The starting design is a 118-residue nanobody, modelled against a MoaD/ThiS family protein from Xylanibacillus composti. Every structure and binding outcome here comes from computation, not measurement.

Target: MKVMFSANGKLREALKGDVELYIEASSCSLHDAIRLVGEQLQPGQRDLLLDEDQHTVHQHILLAVNDEMVTEDEWLRDGDRISVLMPMAGG

Starting nanobody: QVQLVEYGGGSVQAGGYLRLSCVASGSISSIDITGWYRQAPGKERELVASILNGIITNYADSVKGRFTISRDNAKNTVYLQMNSLKPEDTAVYYCAAKERGAYYRNYWGQGTQVTVSS

Computed backbone of the complex, before any changes:
């Protein structure tokens, strides 16, 4: 299966655009997909996305699959579009 | 408590191929992601390929279609088949592993040199 990651803000710059994952499985959890995408970030950039002490994305980051808000426990299917959104500061 | 050893590096001409292997030992039952990174002189270390649970793969764009990662669970070994090698692939290649649940904690091997001459 193939899925697409999109991000905004500094995280999009760190990922250098959209990221395609090629998965030799019929499904994959969003948590594991994020762990794989995070490997493309330099260690200093990972803190934009990841709270390693909590083993999760940071609380203020919004996750969506096909434009619907989800948690990391969501299961991905072929063709899914994942959005990883940093809220804009100052509202 | 996790040890990773790389084998298979060397020198080849452009268009050639190499197969790297990474043998894991120690307390490896908690490891679910193993992968390959590379670092060329004067550049940052970058992901080449990773494999989760022996089946879910992720590749850098620069190697897609040329490199293949795979795992032999019986030997606790992860392979990187590198085809159609280019001079730009010249780097030290490192094996890395992650514990289950972790986002960025990795165990690292000492690296193996790959040199591709034009």
């Amino acid at each position: 299966m193939k899925v697409m990651f999109s991000a905004n803000g500094k995280l999009r710059e760190a990922l250098k655009g959209d990221v395609e994952l090629y998965i030799e499985a019929s499904s994959c959890s969003l948590h594991d997909a994020i762990r794989l995408v995070g490997e493309q970030l330099q260690p200093g950039q990972r803190d934009l996305l990841l709270d390693e002490d909590q083993h999760t994305v940071h609380q203020h980051i919004l996750l969506a699959v096909n434009d619907e808000m989800v948690t990391e426990d969501e299961w991905l299917r072929d063709g899914d579009r994942i959005s990883v959104l940093m809220p804009m500061a100052g509202g | 408590q996790v040890q990773l050893v790389e084998y298979g590096g060397g020198s080849v001409q452009a268009g050639g191929y190499l197969r790297l292997s990474c043998v894991a030992s120690g307390s490896i039952s908690s490891i679910d992601i193993t992968g390959w990174y590379r670092q060329a002189p004067g550049k940052e270390r970058e992901l080449v390929a990773s494999i989760l649970n022996g089946i879910i793969t992720n590749y850098a764009d620069s190697v897609k279609g040329r490199f293949t990662i795979s795992r032999d669970n019986a030997k606790n070994t992860v392979y990187l088949q590198m085809n159609s090698l280019k001079p730009e692939d010249t780097a030290v290649y490192y094996c890395a592993a992650k514990e289950r649940g972790a986002y960025y904690r990795n165990y690292w091997g000492q690296g193996t040199q790959v040199t591709v001459s034009s």

Residues are numbered sequentially along each chain, not by an antibody scheme. The nanobody's CDR2 lies along a target strand, from Leu21 to Ile23, and reaches onto the helix bearing Asp32, Arg35, Leu36 and Glu39. CDR1 and some framework residues meet the same helix, while CDR3 extends from it toward the target's Glu52 and His55. Each new design is made from the best so far, called the parent, and compared with it.

## T57F, K98R and Y104R

What happens when T57F in CDR2 is combined with K98R and Y104R in CDR3? Predicted affinity increases greatly. Thr57 hydrogen-bonds to the backbone of target Tyr22, whereas Phe57 pairs with it backbone to backbone and also rests against Tyr22 and Glu24.

Arg98 keeps the lysine's salt bridge to target Glu39 and adds packing on Glu39 and the like-charged Arg46, giving up a hydrogen bond to the Arg35 backbone. Tyr104 lies against target Arg46 and Glu52, while Arg104 forms a salt bridge with Glu52 and a hydrogen bond with His55. This design alone cannot divide the credit, and all three mutations carry forward.

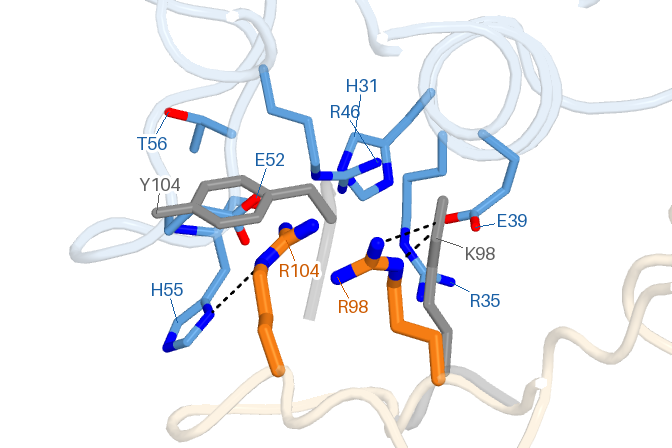
Y104R and K98R, with the old binder laid onto the new pose, showing old side chains in gray, new ones in orange and target residues, including Glu39, Arg46, Glu52 and His55, in blue. These views use one predicted model apiece and draw its polar contacts as dashes; the discussion ignores those that don't recur across predictions.

## F57T

What if F57T restores the threonine alone? The result is a poorer predicted binder. The backbone pairing with target Tyr22 survives, but the packing on Tyr22 and Glu24 goes, as does that of binder Arg98 on target Glu39. The ring appears to contribute by covering this strand, and Phe57 stays.

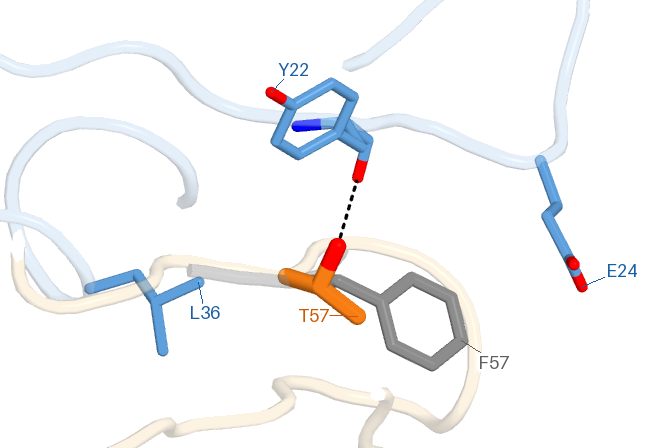
F57T beside target Tyr22, Glu24 and Leu36.

## S50Y

How does S50Y in CDR2 fare? It comes out far behind in the prediction. Ser50 only grazes target Leu36 and Glu39, and the tyrosine design cannot be placed reliably on the target. There may be too little room for a ring, though there are no new contacts to confirm that.

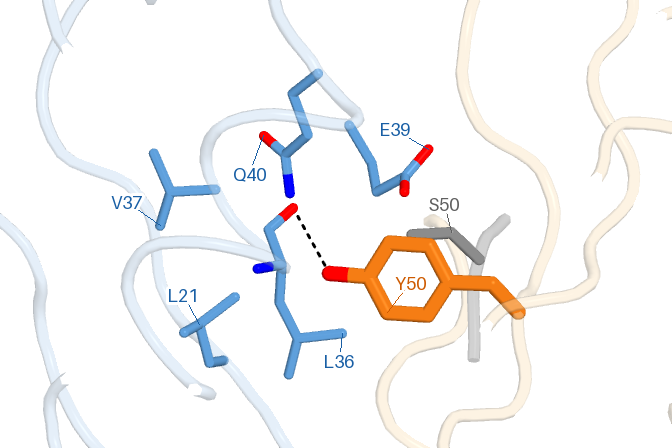
S50Y with target Leu21, Leu36, Val37, Glu39 and Gln40.

## L52F

What does L52F do in CDR2? The predicted effect is strongly negative. Leu52 sits against Asp32 and Leu36 of the target helix, and phenylalanine leaves the binding pose uncertain. Both side chains are hydrophobic, so size or shape is the likelier problem.

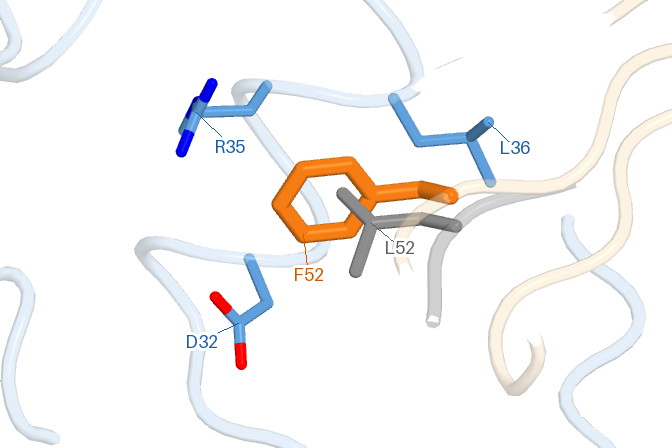
L52F facing target Asp32, Arg35 and Leu36.

## G54S, I56V and Y103W

What comes of G54S and I56V in CDR2 together with Y103W in CDR3? Predicted affinity decreases sharply, and no dependable pose emerges. In the parent, Gly54 just brushes target Glu24, and Tyr103, well packed in the starting design, now only skims His55. Ile56 nestles among target Ile23, Cys28, Asp32 and Leu36. Shortening it is a plausible cause, but any of the three mutations could be responsible.

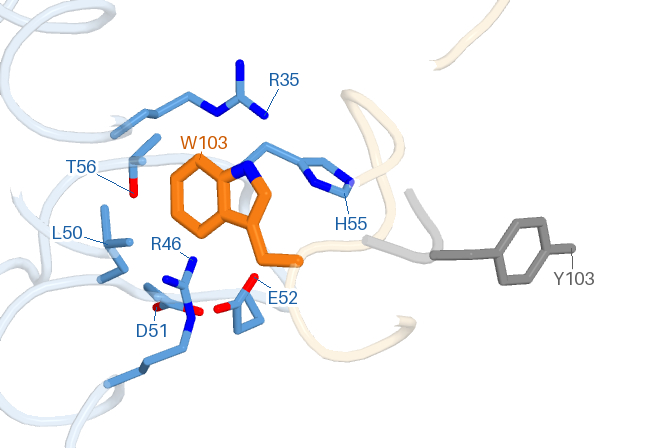
Y103W, laid onto the parent's pose, near target residues including Arg35, Glu52 and His55.

## G101D

Does G101D in CDR3 make a difference? Yes, this is a better predicted binder. Gly101 hydrogen-bonds through its backbone to target His55, and Asp101 keeps that bond while also leaning against the histidine. The added contact may help, as may the lower flexibility of a loop with one less glycine. This design becomes the parent.

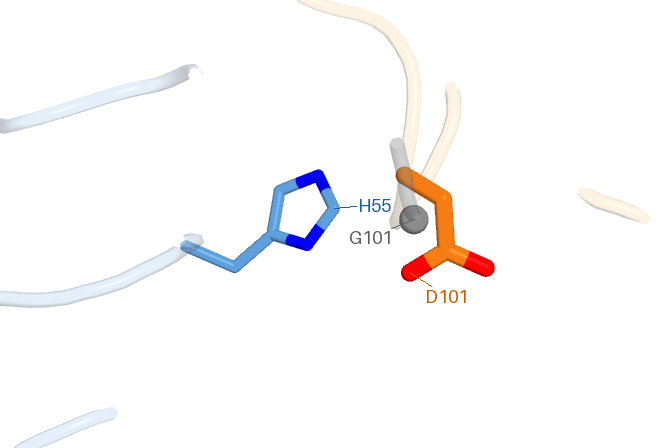
G101D next to target His55.

## Y59I

Where does Y59I in CDR2 leave the design? It falls far behind in the prediction. Tyr59 rests on target Tyr22, but Ile59 finds no lasting contact. Binder Ile56 also loses its packing on target Asp32, and a new hydrogen bond from binder Lys64 to Tyr22 does not make up the difference. The shorter, branched side chain probably cannot reach where the ring does.

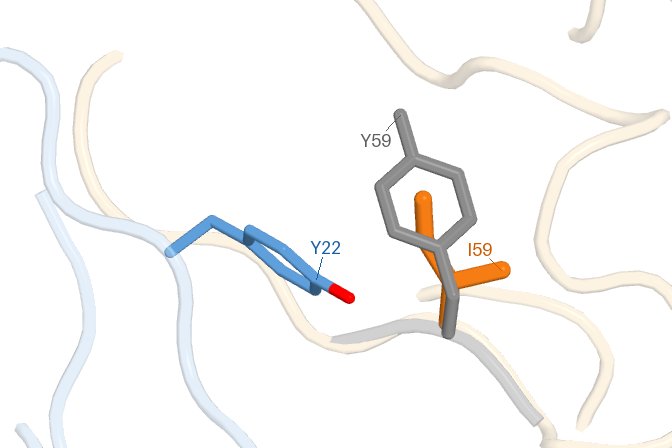
Y59I alongside target Tyr22.

## I51V

What about I51V, which removes one carbon from CDR2? The predicted effect is positive. Both isoleucine and valine make only glancing contact with target Leu36, so their own contacts do not explain it. The neighboring binder Leu52 gains packing on target Arg35, which suggests an indirect effect on how the loop sits. Val51 carries forward.

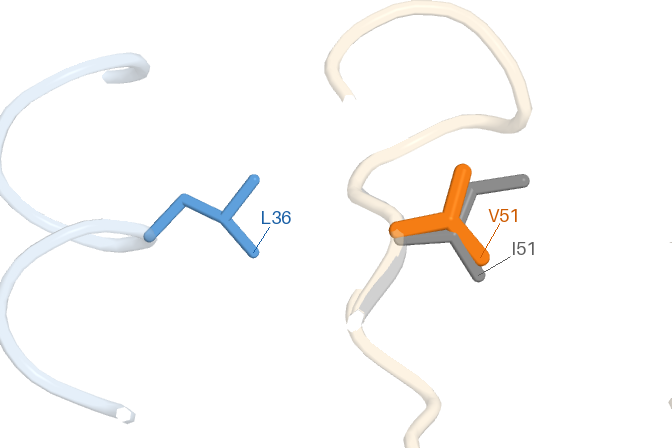
I51V with target Leu36.

## D32N

What happens when D32N removes a charge from the binder's CDR1? Predicted affinity drops steeply. Binder Asp32 forms a salt bridge with target Arg35, and the asparagine design has no trustworthy pose. Since the two side chains are nearly the same size, the charge is probably what matters.

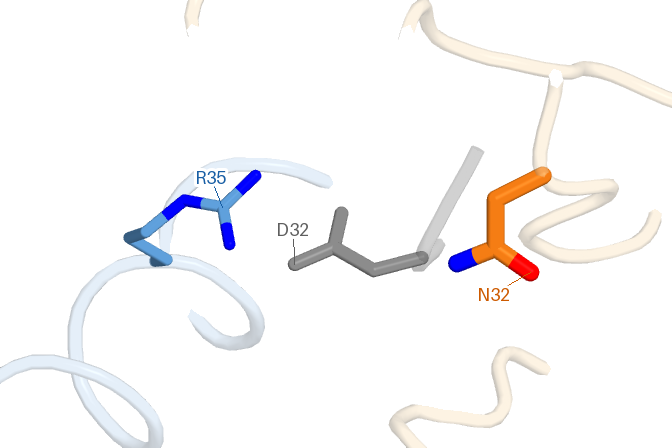
D32N, laid onto the parent's pose, opposite target Arg35.

## F57N

How does the small polar side chain of F57N compare? It makes a much poorer predicted binder. Asn57 hydrogen-bonds to target Glu24 but loses both the ring's packing and the backbone pairing with Tyr22. Binder Ile33, Leu52 and Ile56 also lose packing on target Leu36, Arg35 and Leu21, respectively, suggesting a wider loosening.

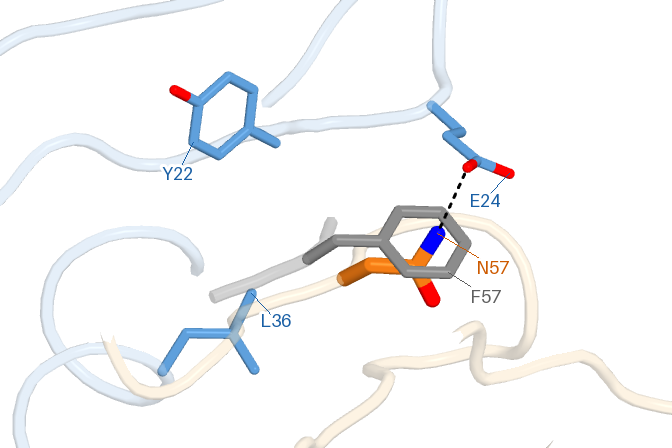
F57N near target Tyr22, Glu24 and Leu36.

## Y103H

Does Y103H in CDR3 change anything? Predicted affinity is about the same. Tyr103 only skims target Glu52 and His55, and His103 makes no persistent contact, so there seems to be little to lose. The parent keeps its tyrosine.

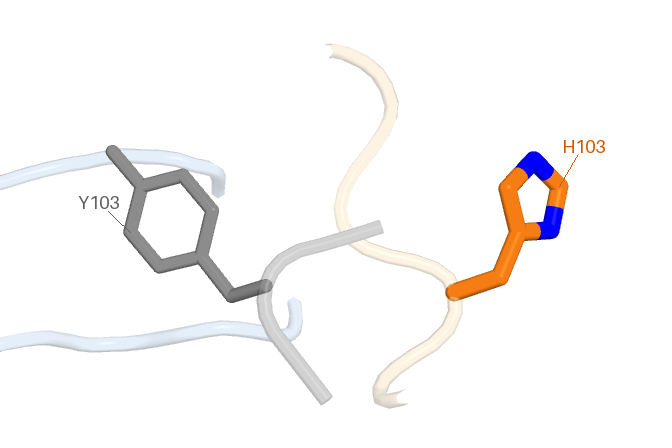
Y103H, with the old binder laid onto the new pose and no target residue close enough to draw.

## R98H, Y103K and R104V

What follows from changing CDR3 with R98H, Y103K and R104V? The predicted effect is large and negative. His98 hardly reaches target Glu39, where Arg98 has packing and a salt bridge. Val104 trades the arginine's packing on target Glu52 for faint contact with Glu52 and Gln54, and Lys103 is as marginal as the tyrosine. Binder Ile33 and Ile56 lose some packing too. The missing salt bridge is a reasonable suspect, but this design does not isolate it.

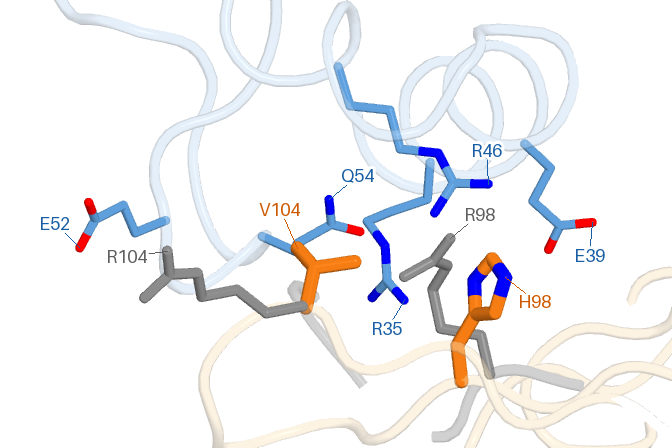
R98H and R104V with target Arg35, Glu39, Arg46, Glu52 and Gln54.

## L52Y

How does L52Y do against the target helix? It comes out far behind the parent in the prediction. Tyr52 keeps the leucine's packing on target Asp32, Arg35 and Leu36 and even adds a hydrogen bond to that aspartate, so the contacts do not explain the loss. Taken with L52F, it suggests that an aromatic ring fits poorly here.

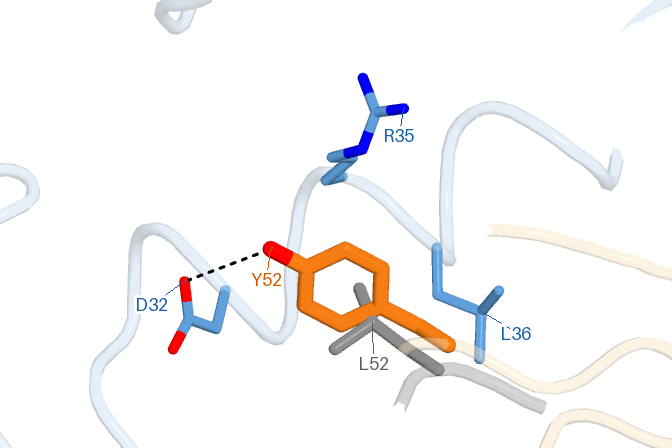
L52Y facing target Asp32, Arg35 and Leu36.

## S50D

What if S50D puts an acid in CDR2? Predicted affinity decreases greatly. Serine lightly touches target Leu36 and Glu39, while aspartate yields no reliable pose. Repulsion from Glu39 is plausible, and the tyrosine result suggests that the position also has little spare room.

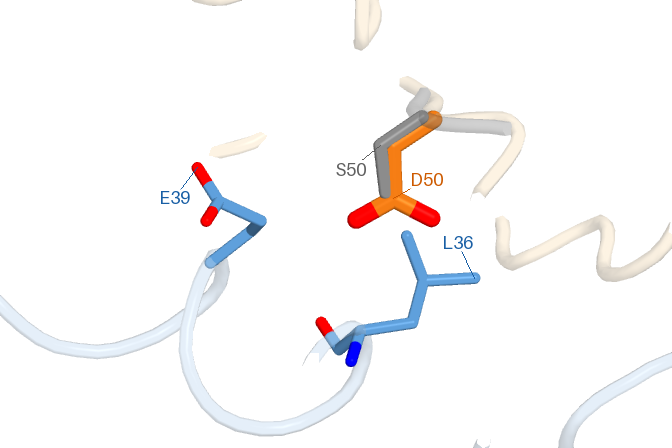
S50D, laid onto the parent's pose, near target Leu36 and Glu39.

## R98K

What does R98K, a return to the starting lysine, do alone? It gives a far poorer predicted binder. Lys98 retains the salt bridge to target Glu39 and stays near Arg46, but lacks the arginine's packing on Glu39. Charge alone seems insufficient, and arginine's broad, flat end may cover the glutamate better.

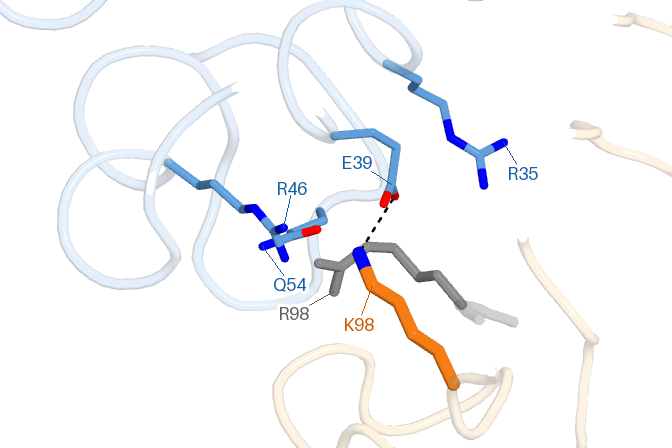
R98K with target Arg35, Glu39, Arg46 and Gln54.

## G54R

How does CDR2 respond to G54R? The design comes out roughly level in the prediction. Like glycine, Arg54 only brushes target Glu24, and no salt bridge forms despite the opposite charges. The parent is unchanged.

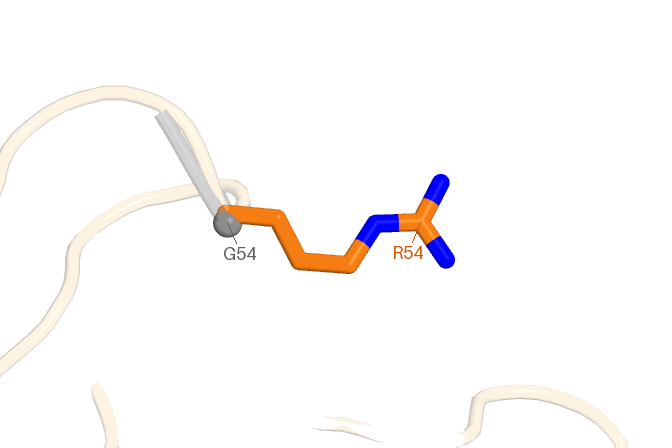
G54R, with no target residue near enough to draw.

## N58M

What is the effect of N58M, a polar-to-hydrophobic swap in CDR2? The predicted effect is about neutral. Asn58 lies against target Leu21 and Leu36 and hydrogen-bonds to Gln40. Met58 gives up that bond and extends its packing to Val19, Val37 and Glu39, while binder Ile33 and Leu47 lose packing on target Leu36 and Gln40. The gains and losses may cancel, and Asn58 stays.

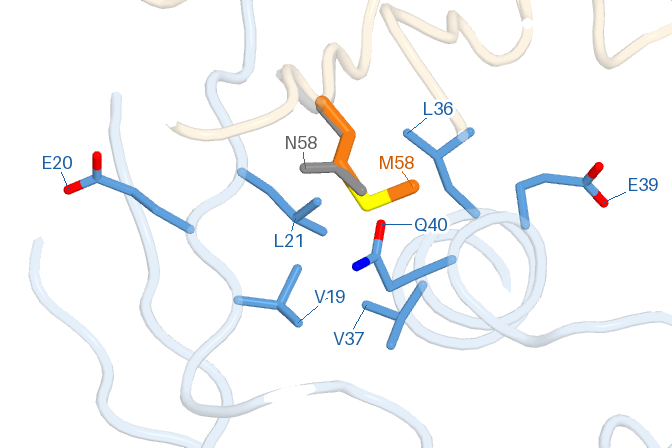
N58M among target residues including Val19, Leu21, Leu36, Val37, Glu39 and Gln40.

## F57I

How does F57I, hydrophobic but branched, compare with the ring? Predicted affinity falls sharply. Ile57 preserves the backbone pairing with target Tyr22 but not the packing on Tyr22 and Glu24, and binder Arg104 loses its packing on target Glu52. With threonine and asparagine also behind, the ring's reach and flat surface seem to matter more than hydrophobicity alone.

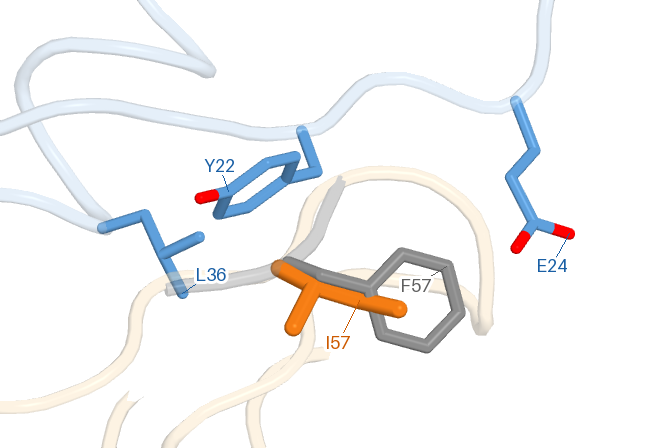
F57I beside target Tyr22, Glu24 and Leu36.

## What this target wants

The best design carries I51V, T57F, K98R, G101D and Y104R. It is a far better predicted binder than the start, and its interface is modelled with confidence.

Final nanobody: QVQLVEYGGGSVQAGGYLRLSCVASGSISSIDITGWYRQAPGKERELVASVLNGIIFNYADSVKGRFTISRDNAKNTVYLQMNSLKPEDTAVYYCAARERDAYRRNYWGQGTQVTVSS

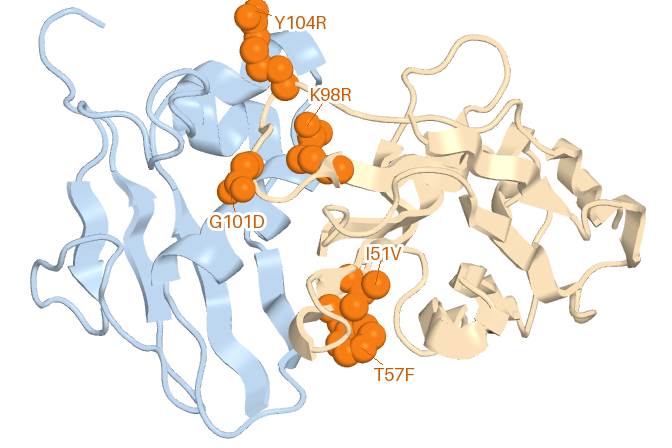
The whole final complex, with the target in pale blue, the binder in pale orange and side chains that differ from the start as orange spheres.

Along the target strand, the predictions favor backbone pairing supported by aromatic packing. Binder Ile55 and Phe57 pair with target Glu24 and Tyr22, and both Phe57 and Tyr59 rest on Tyr22. Against the target helix, the favored design uses aliphatic side chains, with Ile33, Leu52 and Ile56 gathered around target Leu36. Nearby, the binder does best with a small, neutral Ser50 and with valine at 51.

The predictions also favor matched charges: an acid at binder position 32 for target Arg35, and specifically arginine at 98 for target Glu39. Aspartate is preferred to glycine at binder position 101, beside target His55. Binder Arg104 lies against target Glu52, though its contribution is never tested alone.

The changes to avoid in the binder, by these predictions, are rings at 52, bulk or negative charge at 50, loss of the charge at 32, lysine at 98, and loss of the rings at 57 or 59. Positions 54, 58 and 103 each accept the single mutation tried there with little predicted change.